User: The target is a cytosolic protein from Psychroflexus.

Target sequence: MGLIDKIFGKKETEESQNPSLWKKLTSTDQINVIKDLSKDKKIIIFKHSTRCGISGMVWRQFQSKVKDREDVLYFYVDILAHRDVSDALMHEFQVIHQSPQLIILDNELVVSHASHSAINAIDF

Starting nanobody, numbered sequentially along the chain: EVQLVESGGGLVQTGDSLRLSCAASGSTSPIDIAAWFRQAPGKQRELVARVDIAGDIIYADFAKVRFTISRDTAKQTVYLQMSSLRPEDTAVYYCAVKQGSGSYWGQGTQVTVSS

The two are predicted to dock like this:
């Protein structure tokens, strides 16, 4: 288990095409770590409500785009369990909260963000 | 809110130099990060270079020798000096800044390097 896995934990709530690639965000302290990681990697953050069917459908459709890439890191937020993380992301990156929501970071900059079905139109 | 205007792009030949400029307006607050990104046709947008408020600079590997990022804080302007240009440098070049929590992007300027 690598350092990133120890810091973030793995996502295990739903079947995905590449479940070992997703890391969970569970604490606001982790946001600064993500900003530092964004200096070397493109950061994909998916905010998801596990109890919403539409959010789940968007999530499953997004999984067809998820690949093991050395230049990308994938992060997941369960917004029901970790509302504080969701709020901190909104304030730290100036992206008004939506669910589901995708935020893409590169070198601490928000390159793109999308919500709801628009998530599946994003290339990264 | 910051507005960014890029200039200096164009059609040049292999071996030429270009200087890209990015003027930031709409706020007098300090820019925390200034950066240049590029996107070639069919490729993903990638970092070229960035400089933070402390003056720390990061270059992509392809840019380390041939490109220089700089900023003029008095003019709120960010520059990219590109030297020894090659056809693979052909791309739309985007200026980006982080000011506070906000990320702001220019519309991009085309650089085309012919052989």
């Amino acid at each position: 288990m690598g350092l990133i896995d120890k810091i973030f934990g793995k996502k295990e709530t739903e079947e995905s095409q590449n479940p070992s690639l997703w890391k969970k965000l569970t604490s606001t302290d982790q946001i600064n770590v993500i900003k530092d990681l964004s200096k070397d990697k493109k950061i994909i953050i998916f905010k998801h409500s596990t109890r919403c069917g539409i959010s789940g459908m968007v999530w499953r459709q997004f999984q067809s785009k998820v690949k093991d890439r050395e230049d990308v890191l994938y992060f997941y937020v369960d917004i029901l369990a970790h509302r504080d993380v969701s709020d901190a992301l909104m304030h730290e990156f100036q992206v008004i909260h939506q669910s589901p929501q995708l935020i893409i970071l590169d070198n601490e900059l928000v390159v793109s963000h999308a919500s709801h079905s628009a998530i599946n139109a994003i290339d990264f | 809110e910051v507005q960014l205007v890029e200039s200096g792009g164009g059609l040049v030949q292999t071996g030429d130099s270009l200087r890209l400029s990015c003027a930031a307006s709409g706020s007098t607050s300090p820019i925390d990060i200034a950066a240049w990104f590029r996107q070639a046709p069919g490729k993903q947008r990638e970092l070229v270079a960035r400089v933070d408020i402390a003056g720390d600079i990061i270059y992509a590997d392809f840019a380390k020798v041939r490109f220089t990022i700089s900023r003029d804080t008095a003019k709120q302007t960010v520059y990219l000096q590109m030297s020894s240009l090659r056809p693979e440098d052909t791309a739309v070049y985007y200026c980006a800044v982080k000011q506070g929590s906000g990320s702001y992007w220019g519309q991009g300027t085309q650089v085309t390097v012919s052989s």

Model: All structures and binding outcomes here are computed, and none is measured.

User: The first variant is G102L, in CDR3, where the glycine backbone hydrogen-bonds to the target's Q94. What happens?

Model: It is predicted to bind more weakly, so the parent sequence stays. L102 rests against Q94, but the hydrogen bond is gone. Glycine allows backbone shapes that other residues resist, and the loop may rely on that freedom.

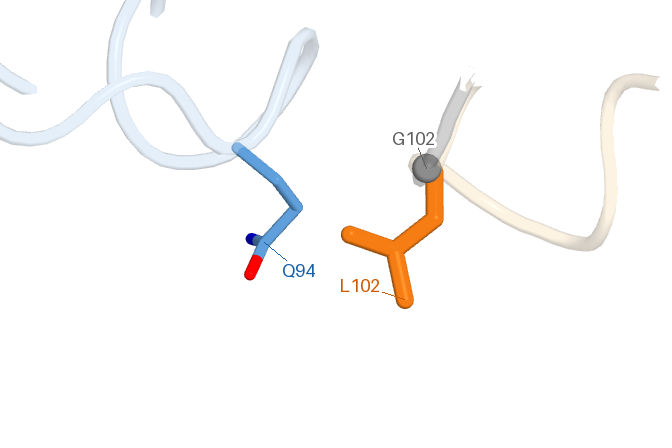
G102L beside the target's Q94, with the old side chain in gray, the new one in orange and target residues in blue. Each close-up shows one of several predicted models, with close polar atoms joined by dashes; only those that persist from model to model count as bonds in the text.

User: What about Y104D? This CDR3 tyrosine only grazes the target's Q94.

Model: The substitution is computed to be unfavorable. D104 has no lasting target contact. The binder's K98 trades its contact with the target's E108 for a salt bridge to E92, W105 gains packing against V110, and G102 loses its bond to Q94. These shifts suggest that the tyrosine helps position the loop.

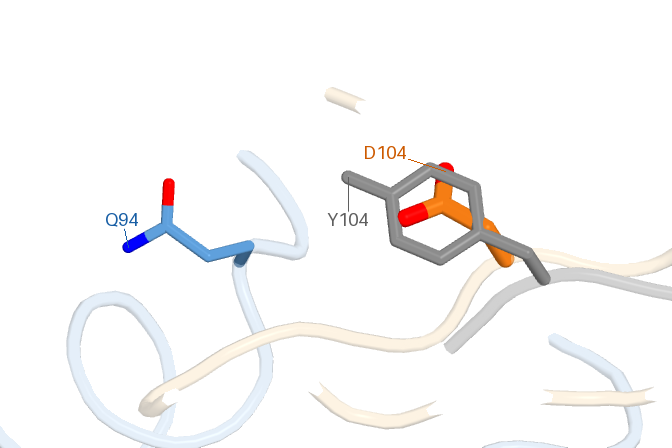
Y104D with the target's Q94.

User: R50 in CDR2 forms a salt bridge with the target's E108, lies against N107 and sits near the like-charged K39. How does R50S fare?

Model: It is predicted to weaken binding sharply, and no reliable pose emerges. Serine is too short and lacks the charge to replace the salt bridge, which probably matters more than any relief from repulsion by K39.

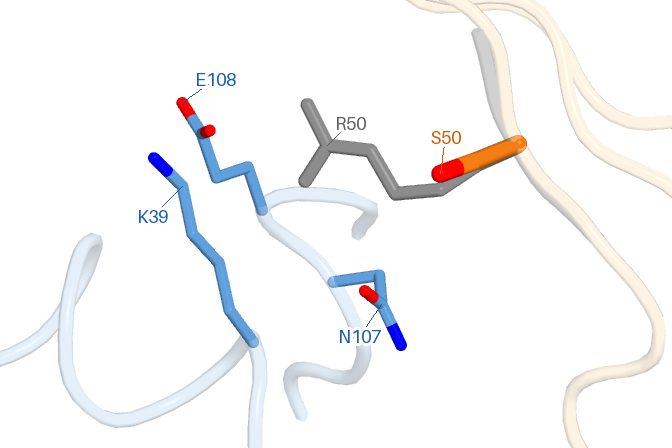
R50S laid onto the parent's pose, with the target's K39, N107 and E108.

User: And A96S, at a CDR3 alanine that lightly brushes the target's L109?

Model: Predicted binding is essentially unchanged, and the parent sequence is retained. S96 brushes L109 just as lightly, so a small hydroxyl seems tolerable. Three CDR3 contacts disappear at little apparent cost: K98 with the target's E108, S101 with the H91 backbone, and G102 with Q94.

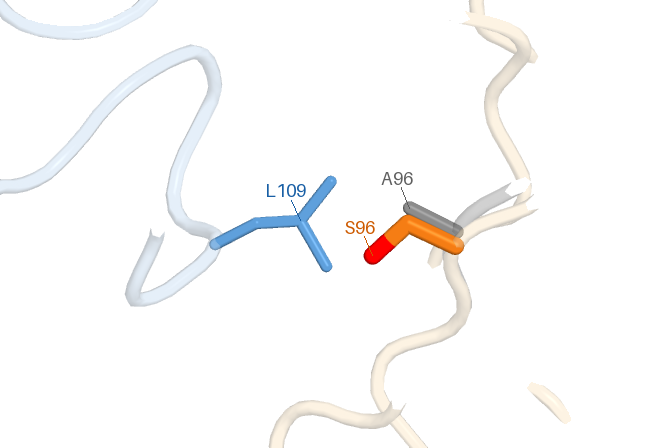
A96S next to the target's L109.

User: A35 in CDR1 also makes only slight contact with the target's L109. What does A35I do?

Model: This variant comes out far behind in the prediction, with no dependable placement on the target. Isoleucine might seem a good partner for leucine, but its bulk may crowd the interface or the nanobody's own neighboring side chains.

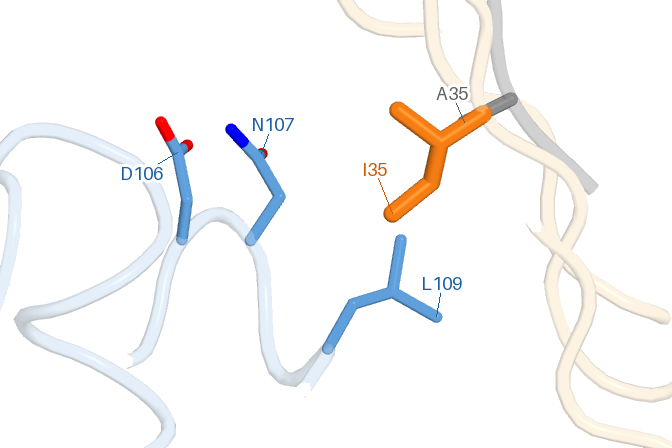
A35I overlaid on the parent's pose, with the target's D106, N107 and L109.

User: How about G102T, replacing the glycine whose backbone bonds to the target's Q94?

Model: Binding is predicted to weaken. T102 touches Q94 without the backbone bond. The binder's K98 gains a hydrogen bond to the target's E108 backbone, while S101 loses its bond to H91. Since both polar threonine and nonpolar leucine fall behind, the likely problem is restricting a flexible glycine.

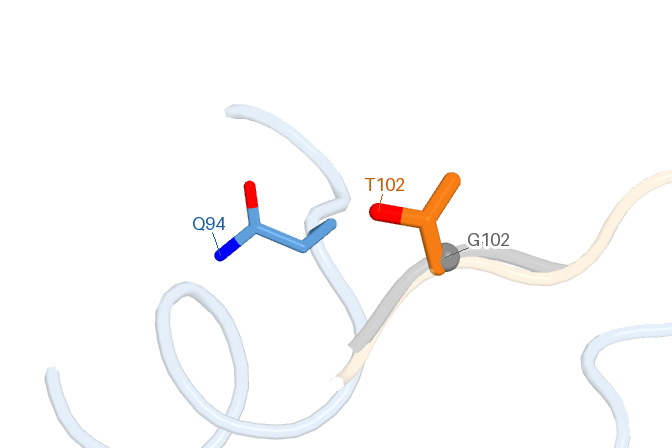
G102T beside the target's Q94.

User: What if R50H replaces the arginine that pairs with the target's E108 and contacts N107?

Model: The result is computed to be strongly unfavorable, and the pose is uncertain. Histidine is shorter than arginine and mostly neutral at physiological pH, so it probably cannot maintain the pairing with E108.

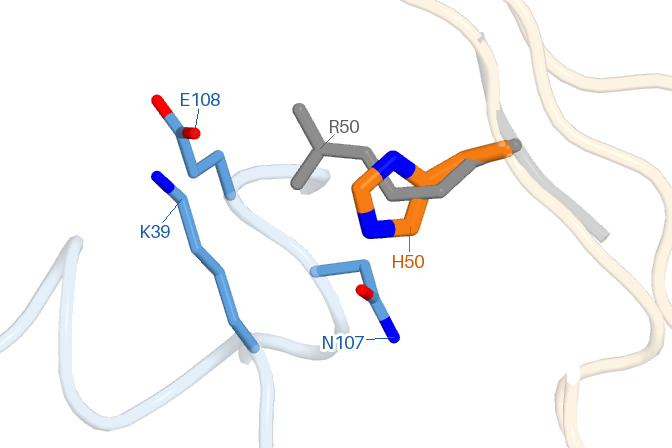
R50H placed on the parent's pose, with the target's K39, N107 and E108.

User: What does A35V do at the alanine that skims the target's L109?

Model: It is predicted to bind much more weakly, without a trustworthy pose. Valine is smaller than isoleucine, but both branch close to the backbone. The position appears to have little room for that shape.

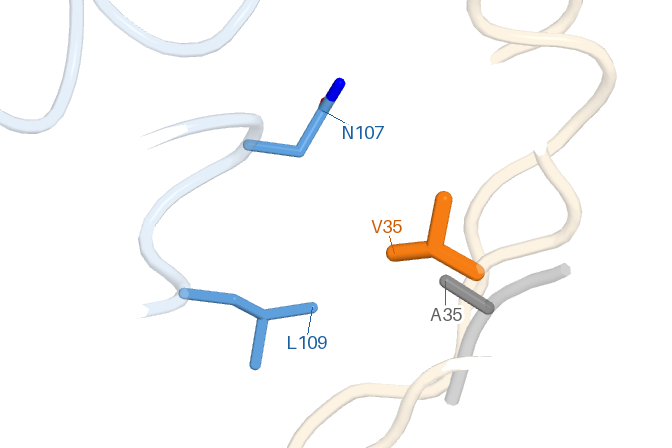
A35V near the target's N107 and L109.

User: K98 in CDR3 lies against the target's E108. How does K98V compare?

Model: It comes out well behind in the prediction, and no convincing complex forms. Valine removes both length and positive charge near the target's acidic E92 and E108, and either loss could matter.

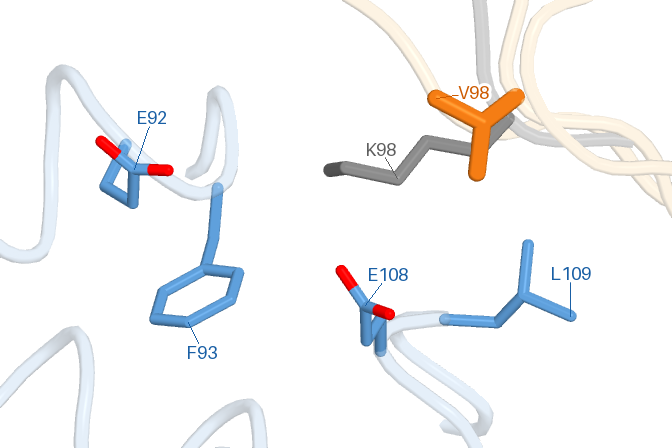
K98V laid onto the parent's pose, with the target's E92, F93, E108 and L109.

User: S103 in CDR3 sits against the target's L109 and V110 and hydrogen-bonds to the V110 backbone. What about S103N?

Model: The substitution is predicted to weaken binding greatly. Yet N103 keeps those contacts, the binder's F37 gains one with the target's V111, and K98 forms a salt bridge with E92. Only the bond from G102 to Q94 is lost. The contacts do not explain so large a drop, though asparagine may fit awkwardly in a tight space.

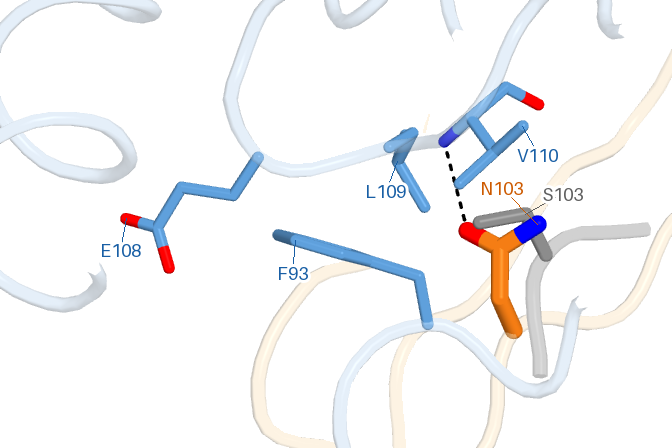
S103N among the target's F93, E108, L109 and V110.

User: What happens with K98I, at the lysine resting on the target's E108?

Model: Like valine, isoleucine is computed to be very unfavorable and yields no reliable pose. An extra carbon offers no rescue, which suggests that a branched hydrophobic group is a poor match for these acidic surroundings.

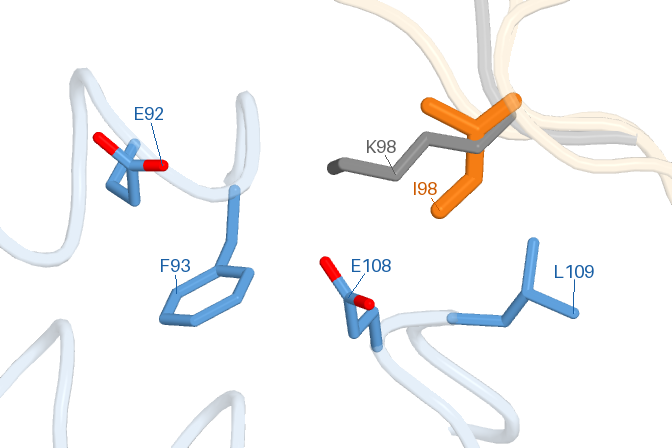
K98I overlaid on the parent's pose, with the target's E92, F93, E108 and L109.

User: And K98R, at that same lysine against the target's E108?

Model: This variant is predicted to bind more tightly and becomes the parent sequence. R98 forms a salt bridge with the target's E92 and a hydrogen bond to its backbone, despite the nearby positive K35. The bond from G102 to Q94 is lost, so it appears dispensable. Lysine also reaches E92 in the Y104D and S103N variants, so the advantage may lie in arginine's broad guanidinium group engaging side chain and backbone together.

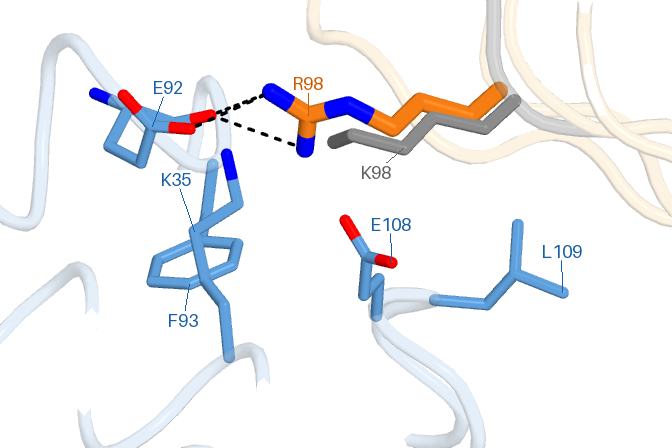
K98R with the target's K35, E92, F93, E108 and L109.

User: With R98 in place, S101 in CDR3 rests against the target's Q94. What does S101R do?

Model: It comes out ahead in the prediction, so the parent sequence now carries both K98R and S101R. R101 hydrogen-bonds to the target's H91 and lies along H91, E92 and Q94. The binder's framework Q44 also gains a hydrogen bond to the target's R69. Arginine's reach probably lets it cover surface that serine leaves open, and its charge suits the neighboring E92.

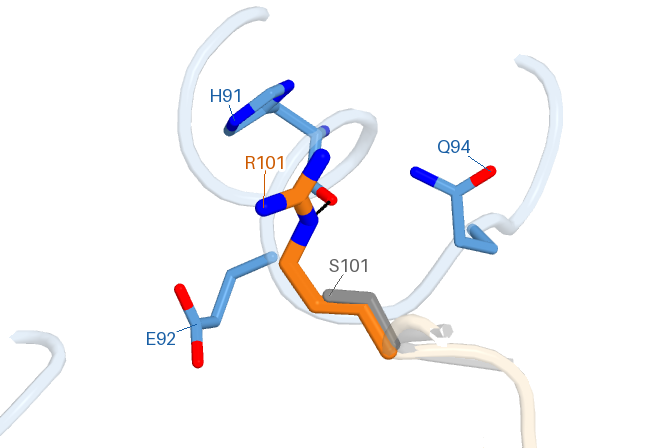
S101R beside the target's H91, E92 and Q94.

User: How does S103V fare, replacing the serine that touches the target's L109 and V110 and bonds to the V110 backbone?

Model: It is predicted to bind far more weakly than the parent sequence, and its placement is unresolved. Valine has no hydroxyl to offer the target's backbone. Since asparagine keeps a hydrogen bond and also falls far behind, serine's small size probably matters too.

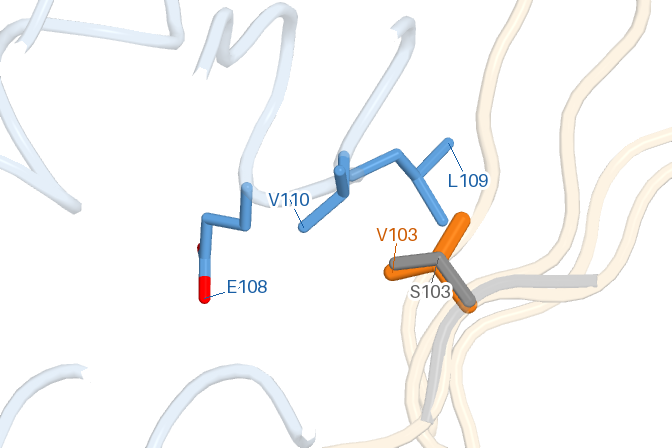
S103V placed on the parent's pose, with the target's E108, L109 and V110.

User: R50 still pairs with the target's E108, touches N107 and lies near K39. What about R50D?

Model: The charge reversal is computed to be highly unfavorable, with no credible pose. Aspartate could in principle attract K39, but it gives up the salt bridge and puts a negative charge near E108. That fits E108 being the more important partner.

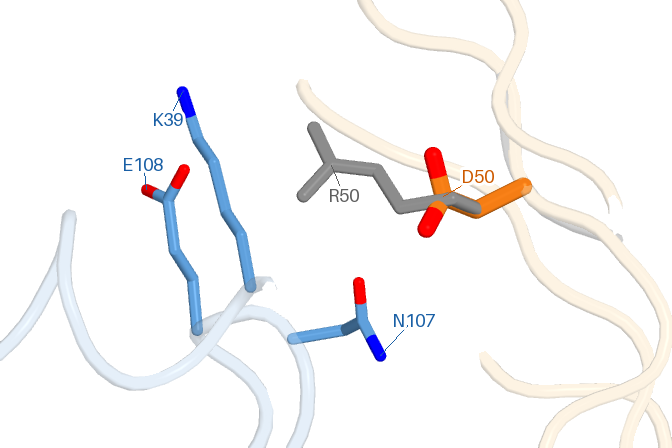
R50D laid onto the parent's pose, with the target's K39, N107 and E108.

User: R98 holds the target's E92 by a salt bridge and a backbone hydrogen bond, close to K35. What does R98L do?

Model: Leucine is predicted to weaken binding severely, leaving no dependable pose. Its side chain can form neither interaction. It branches farther from the backbone than valine or isoleucine yet also falls far behind, pointing to the missing positive tip as the shared problem.

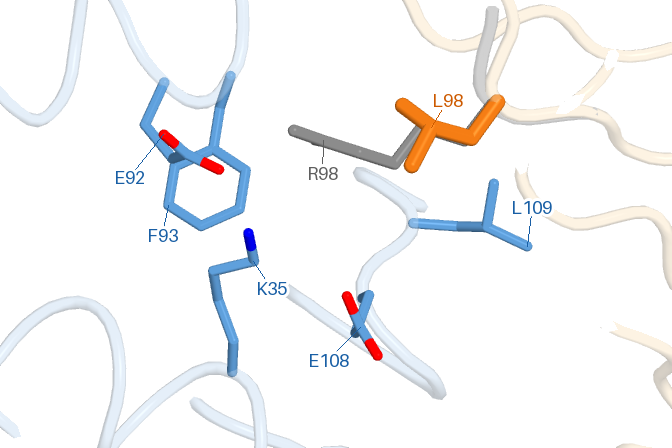
R98L overlaid on the parent's pose, with the target's K35, E92, F93, E108 and L109.

User: What about R50S in the current parent sequence, where R50 keeps its contacts with the target's N107 and E108?

Model: It again comes out far behind in the prediction, with no settled pose. The two CDR3 arginines apparently cannot make up for losing the CDR2 salt bridge.

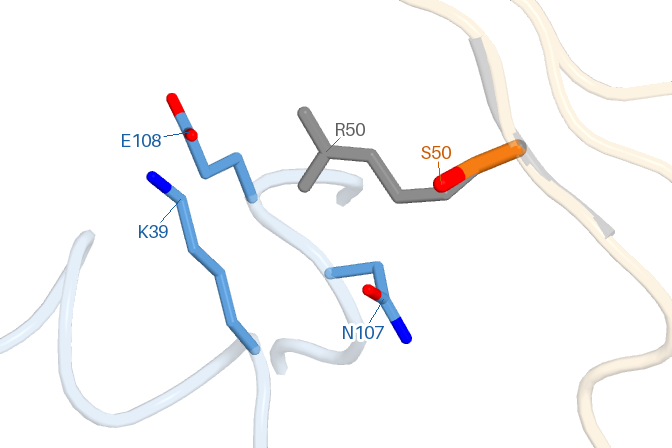
R50S placed on the updated parent's pose, with the target's K39, N107 and E108.

User: Which design is best overall, and what does this target want from a binder?

Model: The best design carries K98R and S101R. It is predicted to bind much more tightly than the starting nanobody, with a confidently modelled interface.

Final sequence: EVQLVESGGGLVQTGDSLRLSCAASGSTSPIDIAAWFRQAPGKQRELVARVDIAGDIIYADFAKVRFTISRDTAKQTVYLQMSSLRPEDTAVYYCAVRQGRGSYWGQGTQVTVSS

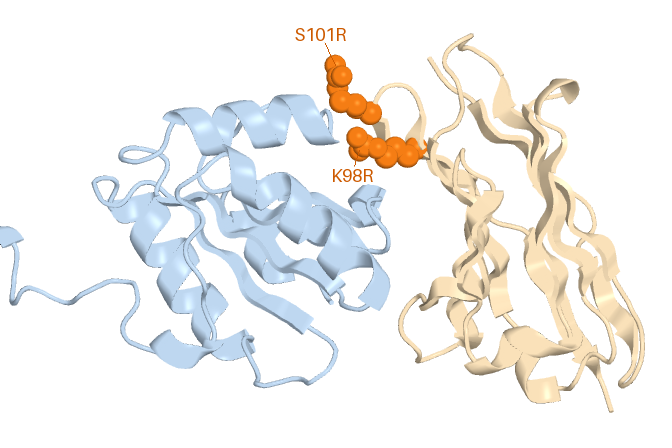
The whole final complex, with the target in pale blue, the binder in pale orange and the side chains that differ from the start as orange spheres.

The predictions favor long, positively charged side chains at three binder positions: R50 pairing with the target's E108, R98 gripping E92, and R101 covering H91, E92 and Q94. The target's nearby K35 and K39 appear to be tolerable neighbors.

Along the target's strand from L109 to V111, they favor a small serine at binder position 103, bonded to the V110 backbone. The binder's W105 also bonds to that backbone and rests on V111, F37 meets D106 and L109, I33 meets E108, L47 meets N107, and Q44 bonds to R69 and the F124 backbone. No variant changes those five binder residues, so their preferences remain unknown.

The predictions also favor keeping the binder's A35, G102 and Y104, while position 96 accepts alanine or serine. They argue against branched bulk at 35, larger residues at 102 or 103, aspartate at 104, and above all giving up the positive charge at 50 or 98.